Scientist: The target is prefoldin subunit alpha from Candidatus Altarchaeota, or possibly one domain of it: MKMEPSQDKENQVRGLLYQLEVGRKQLDQLVKQEQMIEGALMEINSTVDALNTLKNQKPGDAIMVQVGAGSFMKAKLEDTENVLVGIGAGMSVEKKIPDAVQALQERRTSLTESLKSLRKTMGELTLRIADLNAQAEKMMGPLA

The starting binder is an 82-residue minibinder: SKELKEKFKKVFKRLLDDEDFKRIYREAREKNGGNRKETIKEIFGDEEFWAILSDIQKDSGLSTLDATEAILFVYRELPREQ

The predicted pose of the binder on its target:
């Protein structure tokens, strides 16, 4: 059974374009995850910086507390050794600042490894998409 | 489309002319014996590469998705043997 070459080639190109669409959607999902992890890492870095600054202060030191929309209020530090750390479900626990910093640094390390692994997967998918594009281009542009 | 081709041209020119990216590519290729899959994984796992991509996004207004897809065209033009 023989199909006309142009019709068979057209079906093959359609299949490649569909695979490209699927691959692009998969890449978009990975990009969203990558951006979420980057955001989490930025928040951790900011928190660690703030806690390290607090370690250098004493009870009674004046500080500025942000209340939102770029507005601040003056306060005095009560405790420069402990912080309240959120643990989910609206609950918090008191931790010594060095322990809180260490926990954040461990989480930073874990997220950095996850980010690196995710980025490598994005590279594999990008290469697959490049190969599919090359195949489609070769089939769509025959030399006369 | 025309807009997409222009976006890819920006990424293409920026990466091919970037000395740090050329070094990252060369080192990744040498480390992985020229294996294409392992080379691209090494590049994407490189934090400096992502800093370069971020700068390109800022200058061009490209989304992260568009910037990563534009790498398709750059990678096709790079020497496989080097």
């Amino acid at each position: 059974m023989k199909m006309e070459p142009s019709q068979d080639k057209e079906n093959q190109v359609r299949g490649l374009l569909y695979q490209l669409e699927v691959g692009r959607k998969q890449l978009d999902q990975l990009v969203k995850q990558e951006q979420m992890i980057e955001g989490a890492l930025m928040e951790i870095n900011s928190t660690v910086d703030a806690l390290n600054t607090l370690k250098n202060q004493k009870p009674g030191d004046a500080i500025m507390v942000q209340v939102g929309a770029g507005s601040f209020m003056k306060a005095k530090l009560e405790d420069t050794e402990n912080v309240l750390v959120g643990i989910g479900a609206g609950m918090s626990v008191e931790k010594k600042i060095p322990d809180a910093v260490q926990a954040l640094q461990e989480r930073r390390t874990s997220l950095t490894e996850s980010l690196k692994s995710l980025r490598k997967t994005m590279g594999e998918l990008t290469l697959r998409i490049a190969d599919l594009n090359a195949q489609a281009e070769k089939m769509m542009g025959p030399l006369a | 489309s025309k807009e997409l081709k222009e976006k890819f041209k920006k990424v293409f020119k920026r990466l091919l002319d970037d000395e740090d990216f050329k070094r990252i590519y060369r080192e990744a290729r040498e480390k992985n014996g020229g294996n294409r899959k392992e080379t691209i994984k090494e590049i994407f796992g490189d934090e400096e590469f992502w800093a370069i991509l971020s700068d390109i996004q800022k200058d061009s207004g490209l989304s992260t998705l568009d910037a990563t897809e534009a790498i398709l065209f750059v990678y096709r033009e790079l020497p496989r043997e080097q």

Where does it sit?

Colleague: Against two helical stretches of the target, around R24 to E38 and K116 to E137. Binder residues I40, F44, W50, L65 and L72 cover a strip that includes target L27, M122, G123, L127 and I129, bordered by charged side chains. Nothing here is measured: every structure and effect on binding is a computed prediction. Each mutant is compared with the parent sequence, meaning the best design so far.

Scientist: Is F44→Y with W50→A likely to gain or lose affinity?

Colleague: Likely to lose a great deal. In the parent, F44 lies against target R119, M122, G123 and T126, and W50 against R119 and M122. The mutant has no reliable placement on the target. Either the added hydroxyl or the missing tryptophan ring could be responsible.

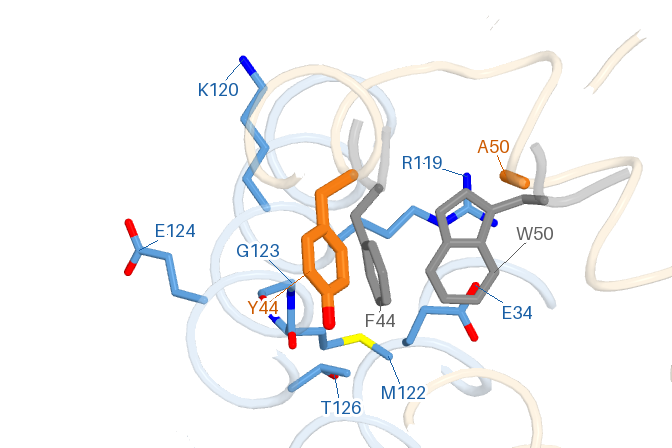
F44→Y and W50→A overlaid on the parent's pose near target R119, M122 and G123, with old side chains gray, new ones orange and target residues blue. Here and below, any dashes link polar atoms that lie close in one sampled model; the discussion ignores those that don't recur across predictions.

Scientist: Before I put L72→V on the order sheet, does it hurt binding?

Colleague: No, it is predicted to help. In binder helix 5, leucine touches target T126, I129 and A130. Valine keeps I129 and A130, and binder R76 now reaches A130 too. The shorter side chain may let the helices settle together more comfortably. V72 joins the parent sequence.

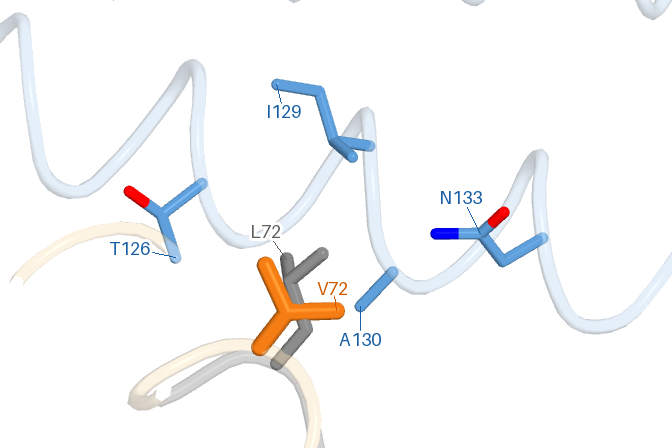
L72→V beside target T126, I129 and A130.

Scientist: How would you describe the impact of R36→N with F44→Y?

Colleague: Strongly negative, most likely. Asparagine gives up R36's contact with target L127, binder K37 shifts from E124 to L127, and R76 leaves A130. Tyrosine keeps phenylalanine's neighbors, so its contacts don't explain the drop. Burying its hydroxyl might be costly, but R36→N could also be responsible.

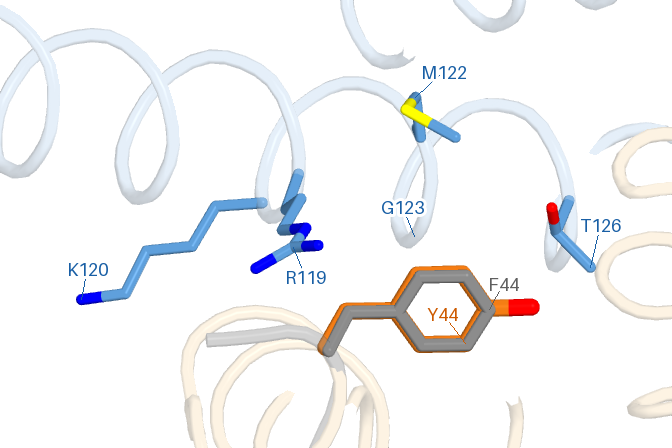
F44→Y among target R119, M122, G123 and T126.

Scientist: Would K41→A, L65→I and T68→A together raise or lower affinity?

Colleague: They are expected to raise it. A41 still lies against target K120 and E124, though without the salt bridge to E124. I65 adds target V31 to L27 and D28, while A68 leaves L27 and only grazes T126.

Elsewhere, binder V72 trades A130 for L127, R76 gains L127 and a salt bridge with D131, and F44 loses R119 and T126. That suggests the interface resettles around smaller or differently branched side chains. No single substitution can take the credit, and all three carry forward.

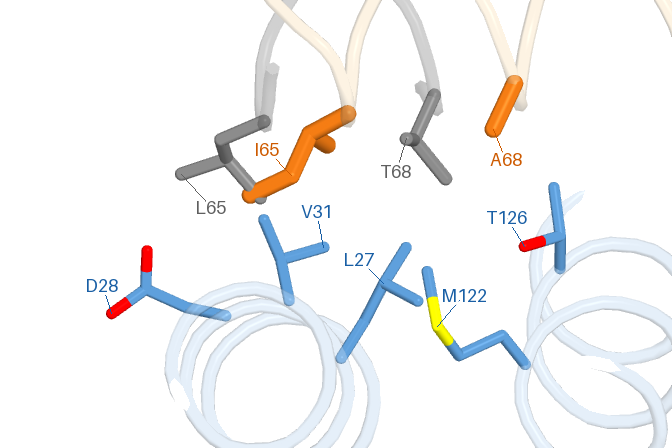
L65→I and T68→A near target L27, D28, V31 and T126.

Scientist: Would R76→A hurt binding?

Colleague: Yes, binding is predicted to suffer. Arginine lies along target L127 and A130 and pairs with D131. Alanine keeps none of this, and binder Y75 also loses L127. Either the reach or the charge could matter, and R76 stays.

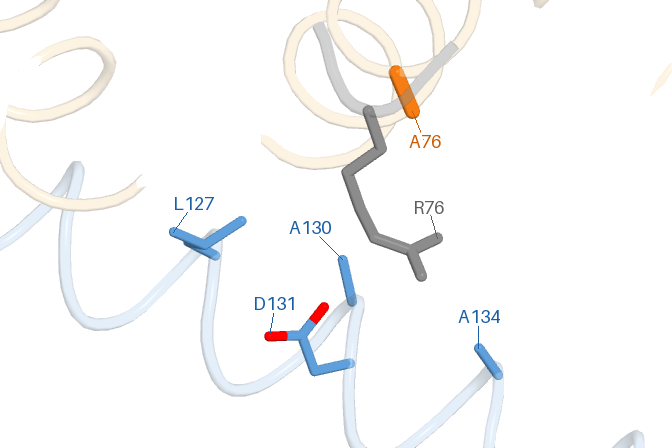
R76→A facing target L127, A130 and D131.

Scientist: What impact do E42→I and F44→M have?

Colleague: A severely negative one, most likely. In the parent, E42 just brushes target K120 and F44 covers M122 and G123. The model cannot place this mutant with confidence. Flexible methionine may be a poor substitute for a flat ring over glycine, though losing an acid near K120 could contribute.

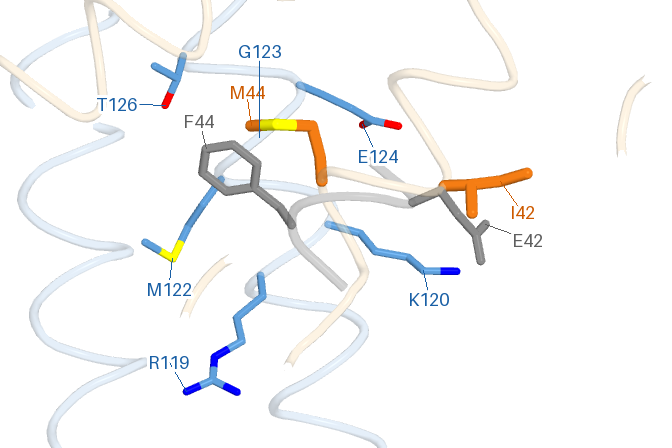
E42→I and F44→M overlaid on the parent's pose near target K120, M122 and G123.

Scientist: Is R76→F likely to gain or lose affinity?

Colleague: Likely neither. Phenylalanine keeps target L127 but gives up A130 and the D131 salt bridge. Binder V72 picks up A130 and I40 picks up E124, while Y75 loses L127. Set beside the alanine result, this suggests that reaching L127 matters more than carrying a charge. The parent keeps arginine.

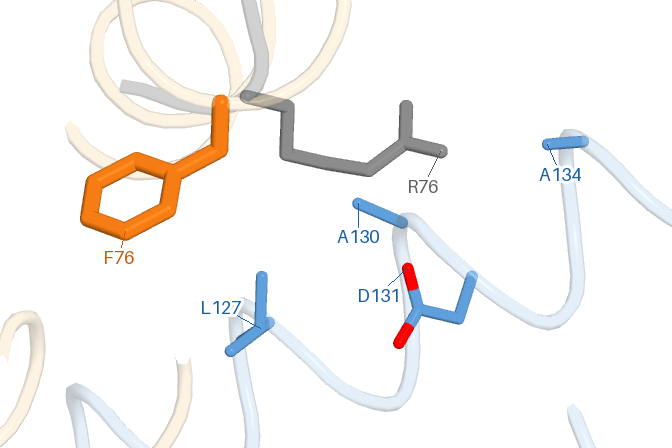
R76→F near target L127, A130 and D131.

Scientist: If I order S54→K with E69→L, does binding suffer?

Colleague: No, the prediction improves. S54, in helix 4, has no lasting target contact, whereas lysine forms a salt bridge with E38, despite sitting near the like charge of R119. E69 only skims target R24, T126 and I129, while leucine rests against T126 and I129. Binder D66 now pairs with R24.

A nonpolar side chain plausibly suits that patch better than a carboxylate, but the new charge pairs may help as well. Both substitutions enter the parent sequence.

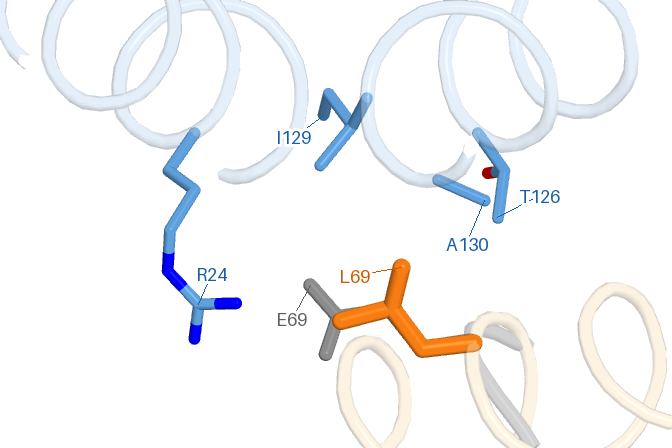
E69→L near target R24, T126 and I129.

Scientist: How would you describe the effect of W50→A with A68→S?

Colleague: Negligible, most likely. Tryptophan touches target E34, R119 and M122, and alanine merely grazes R119. Position 68 brushes T126 either way, and binder F73 replaces R76 against A130. The large ring seems dispensable in this parent, which shifts suspicion for the first mutant toward F44→Y. The parent is unchanged.

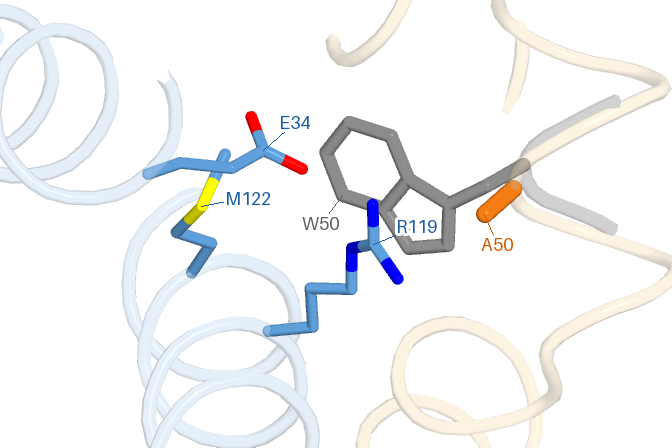
W50→A beside target E34, R119 and M122.

Scientist: Would you expect F44→Y with G45→Y to gain or lose affinity?

Colleague: I'd expect a large loss. The parent's F44 covers target M122 and G123, with G45 lightly touching K116 and K120, but no dependable binding arrangement emerges for the mutant. A ring replacing glycine could crowd the target helix. Every F44→Y mutant so far fares badly, though each carries another substitution.

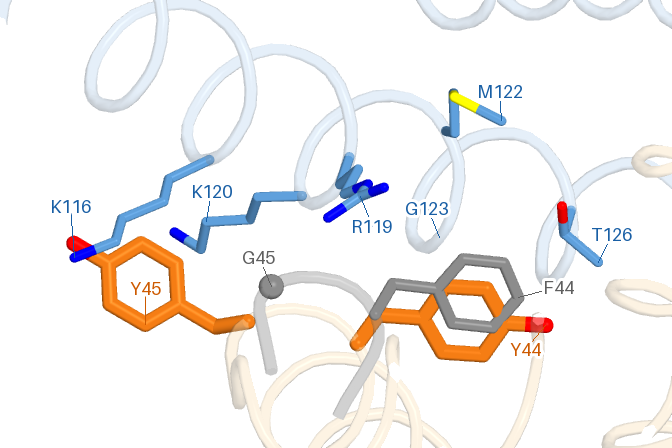
F44→Y and G45→Y near target K116, K120, M122 and G123.

Scientist: Before I order W50→S, S60→Y and R80→K together, do they hurt binding?

Colleague: No, they are predicted to be essentially neutral. Serine exchanges tryptophan's contacts with target E34, R119 and M122 for a hydrogen bond to R119. Positions 60 and 80 make no sustained contact before or after. Position 50 again appears tolerant, and none of these is kept.

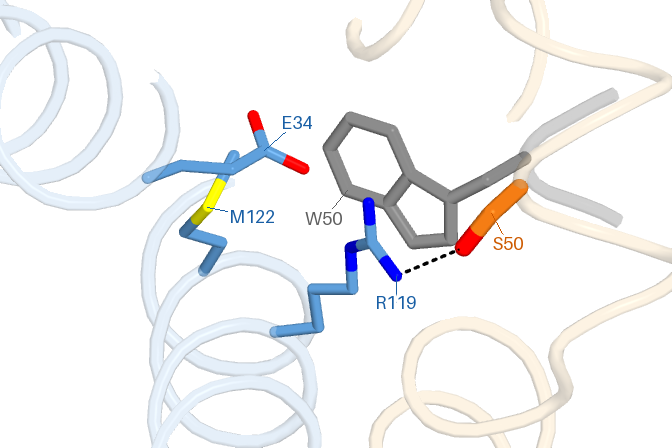
W50→S near target E34, R119 and M122.

Scientist: And the impact of N35→D with E47→D?

Colleague: Negligible, most likely. Position 35 is in a loop and doesn't engage the target. E47 only brushes target R119, and aspartate forms a salt bridge with it. An exposed pair may gain little over the same charges interacting with water. The parent stands.

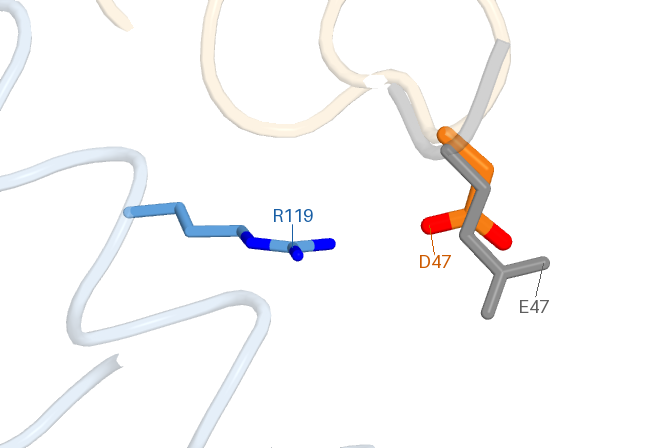
E47→D beside target R119.

Scientist: Does affinity rise or fall with K31→A and A51→E?

Colleague: It probably holds. Neither position, in binder helices 2 and 4, makes persistent target contact with either side chain, so the charge changes presumably go unnoticed at the interface. Neither is adopted.

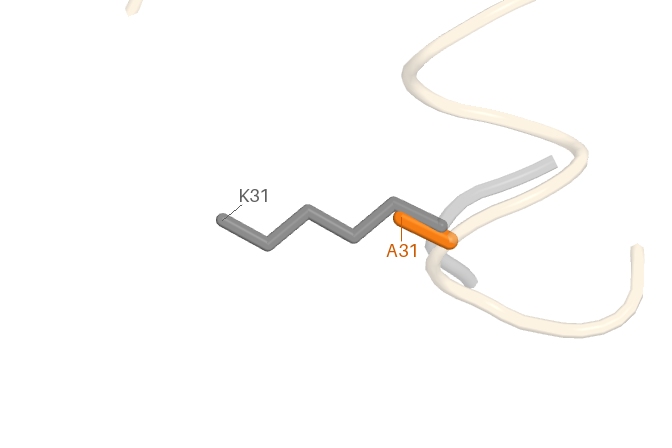
K31→A, with no target residue close enough to draw.

Scientist: Would ordering D18→S with L53→K cost me any binding?

Colleague: No, the predicted effect is about neutral. Both positions stay off the target. Binder W50 gains hydrogen bonds to target E34 and E38 while R76 loses A130, with no evident net benefit. We keep the parent.

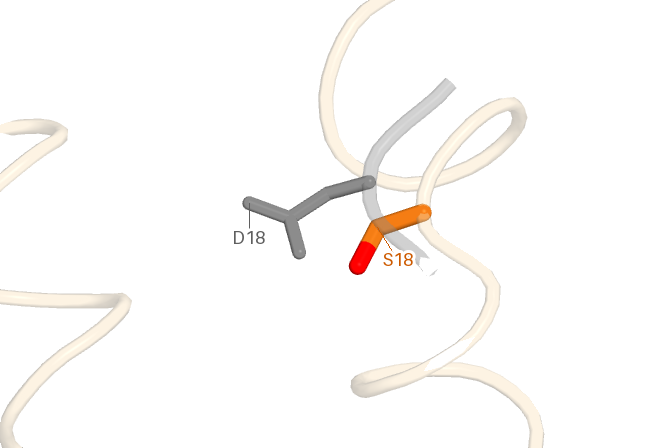
D18→S, with no target residue near enough to show.

Scientist: How would you rate the impact of G61→K?

Colleague: Negligible, most likely. Neither glycine nor lysine at this loop position engages the target. Binder F73 picks up target A130, apparently to little effect, so G61 remains.

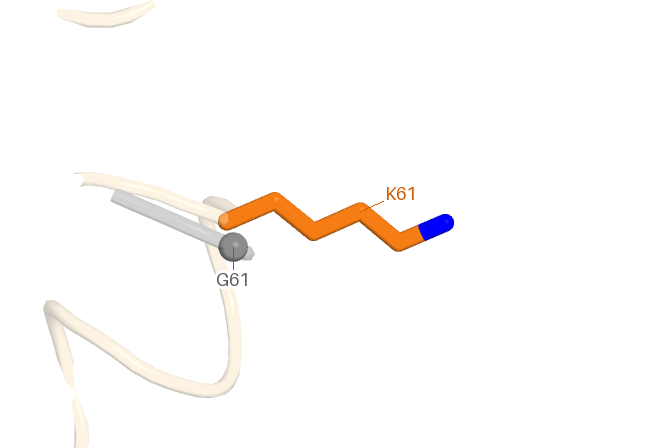
G61→K, with no target residue within drawing range.

Scientist: Are F8→M, K37→A and L53→K together likely to gain or lose affinity?

Colleague: Likely neither. K37 lies against target E124, while alanine only skims E124 and L127, suggesting that the lysine contributes little. Positions 8 and 53 stay clear of the target. Binder W50 gains a hydrogen bond to E34 and R76 loses A130. Nothing carries forward.

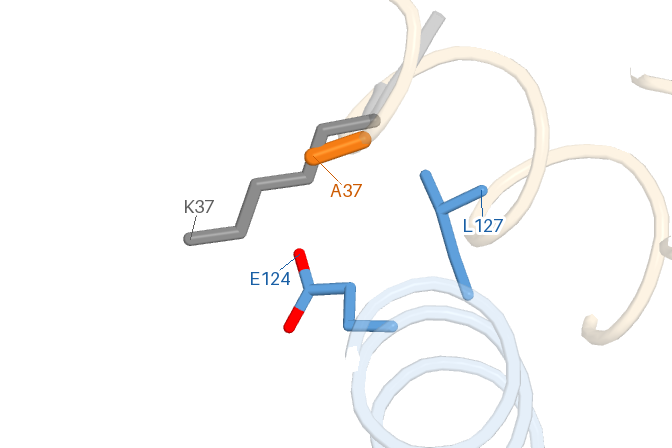
K37→A near target E124 and L127.

Scientist: Before K54→S with I65→L goes on the order sheet, does it hurt binding?

Colleague: Yes, binding is expected to weaken. Both restore starting residues. Serine loses the salt bridge to target E38, and leucine keeps L27 but loses D28. Binder E42 also loses a salt bridge with K120. New contacts from binder T64 to Q35, L69 to L27 and F73 to A130 apparently don't compensate. This supports keeping K54 and I65, without showing which matters more.

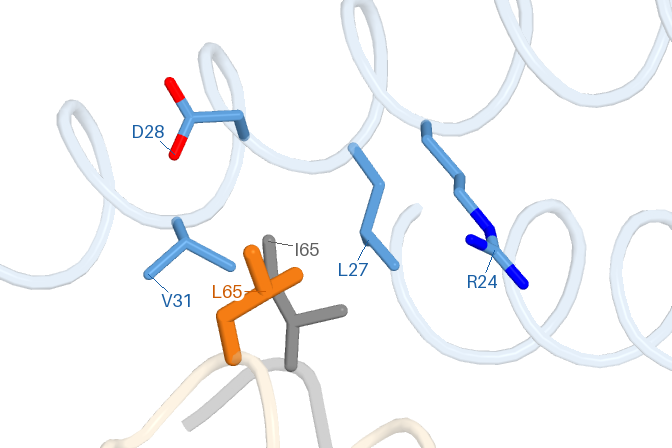
I65→L beside target L27, D28 and V31.

Scientist: Which design comes out best overall?

Colleague: The parent carrying K41→A, S54→K, L65→I, T68→A, E69→L and L72→V. It has a confidently modelled interface and is predicted to bind far better than the start: SKELKEKFKKVFKRLLDDEDFKRIYREAREKNGGNRKETIAEIFGDEEFWAILKDIQKDSGLSTIDAALAIVFVYRELPREQ

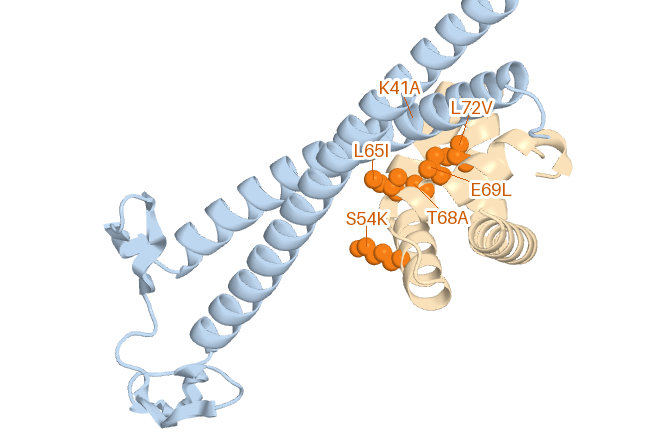
The final complex, with the target pale blue, the binder pale orange and side chains that differ from the start as orange spheres.

Scientist: So what does this target want from a binder?

Colleague: The predictions favor nonpolar side chains fitted closely to its helices. In binder helix 3, I40 covers target G123 and L127, A41 sits against K120 and E124, and F44 covers M122 and G123. In helix 5, T64 meets V31, I65 meets L27 and D28, L69 meets T126 and I129, and the compact V72 meets T126 and L127. Position 76 seems to need enough bulk to reach L127, which arginine or phenylalanine supplies.

Around that strip, the best design pairs binder K54 with target E38, D66 with R24 and E42 with K120, though an extra salt bridge is no guarantee of a gain. Position 50 tolerates small side chains in this design, and changes away from the interface make little predicted difference.

The predictions argue against shrinking position 76 to alanine or reverting 54 and 65 together. Above all, they favor leaving F44 alone: every mutant replacing it fares far worse, although none changes it in isolation.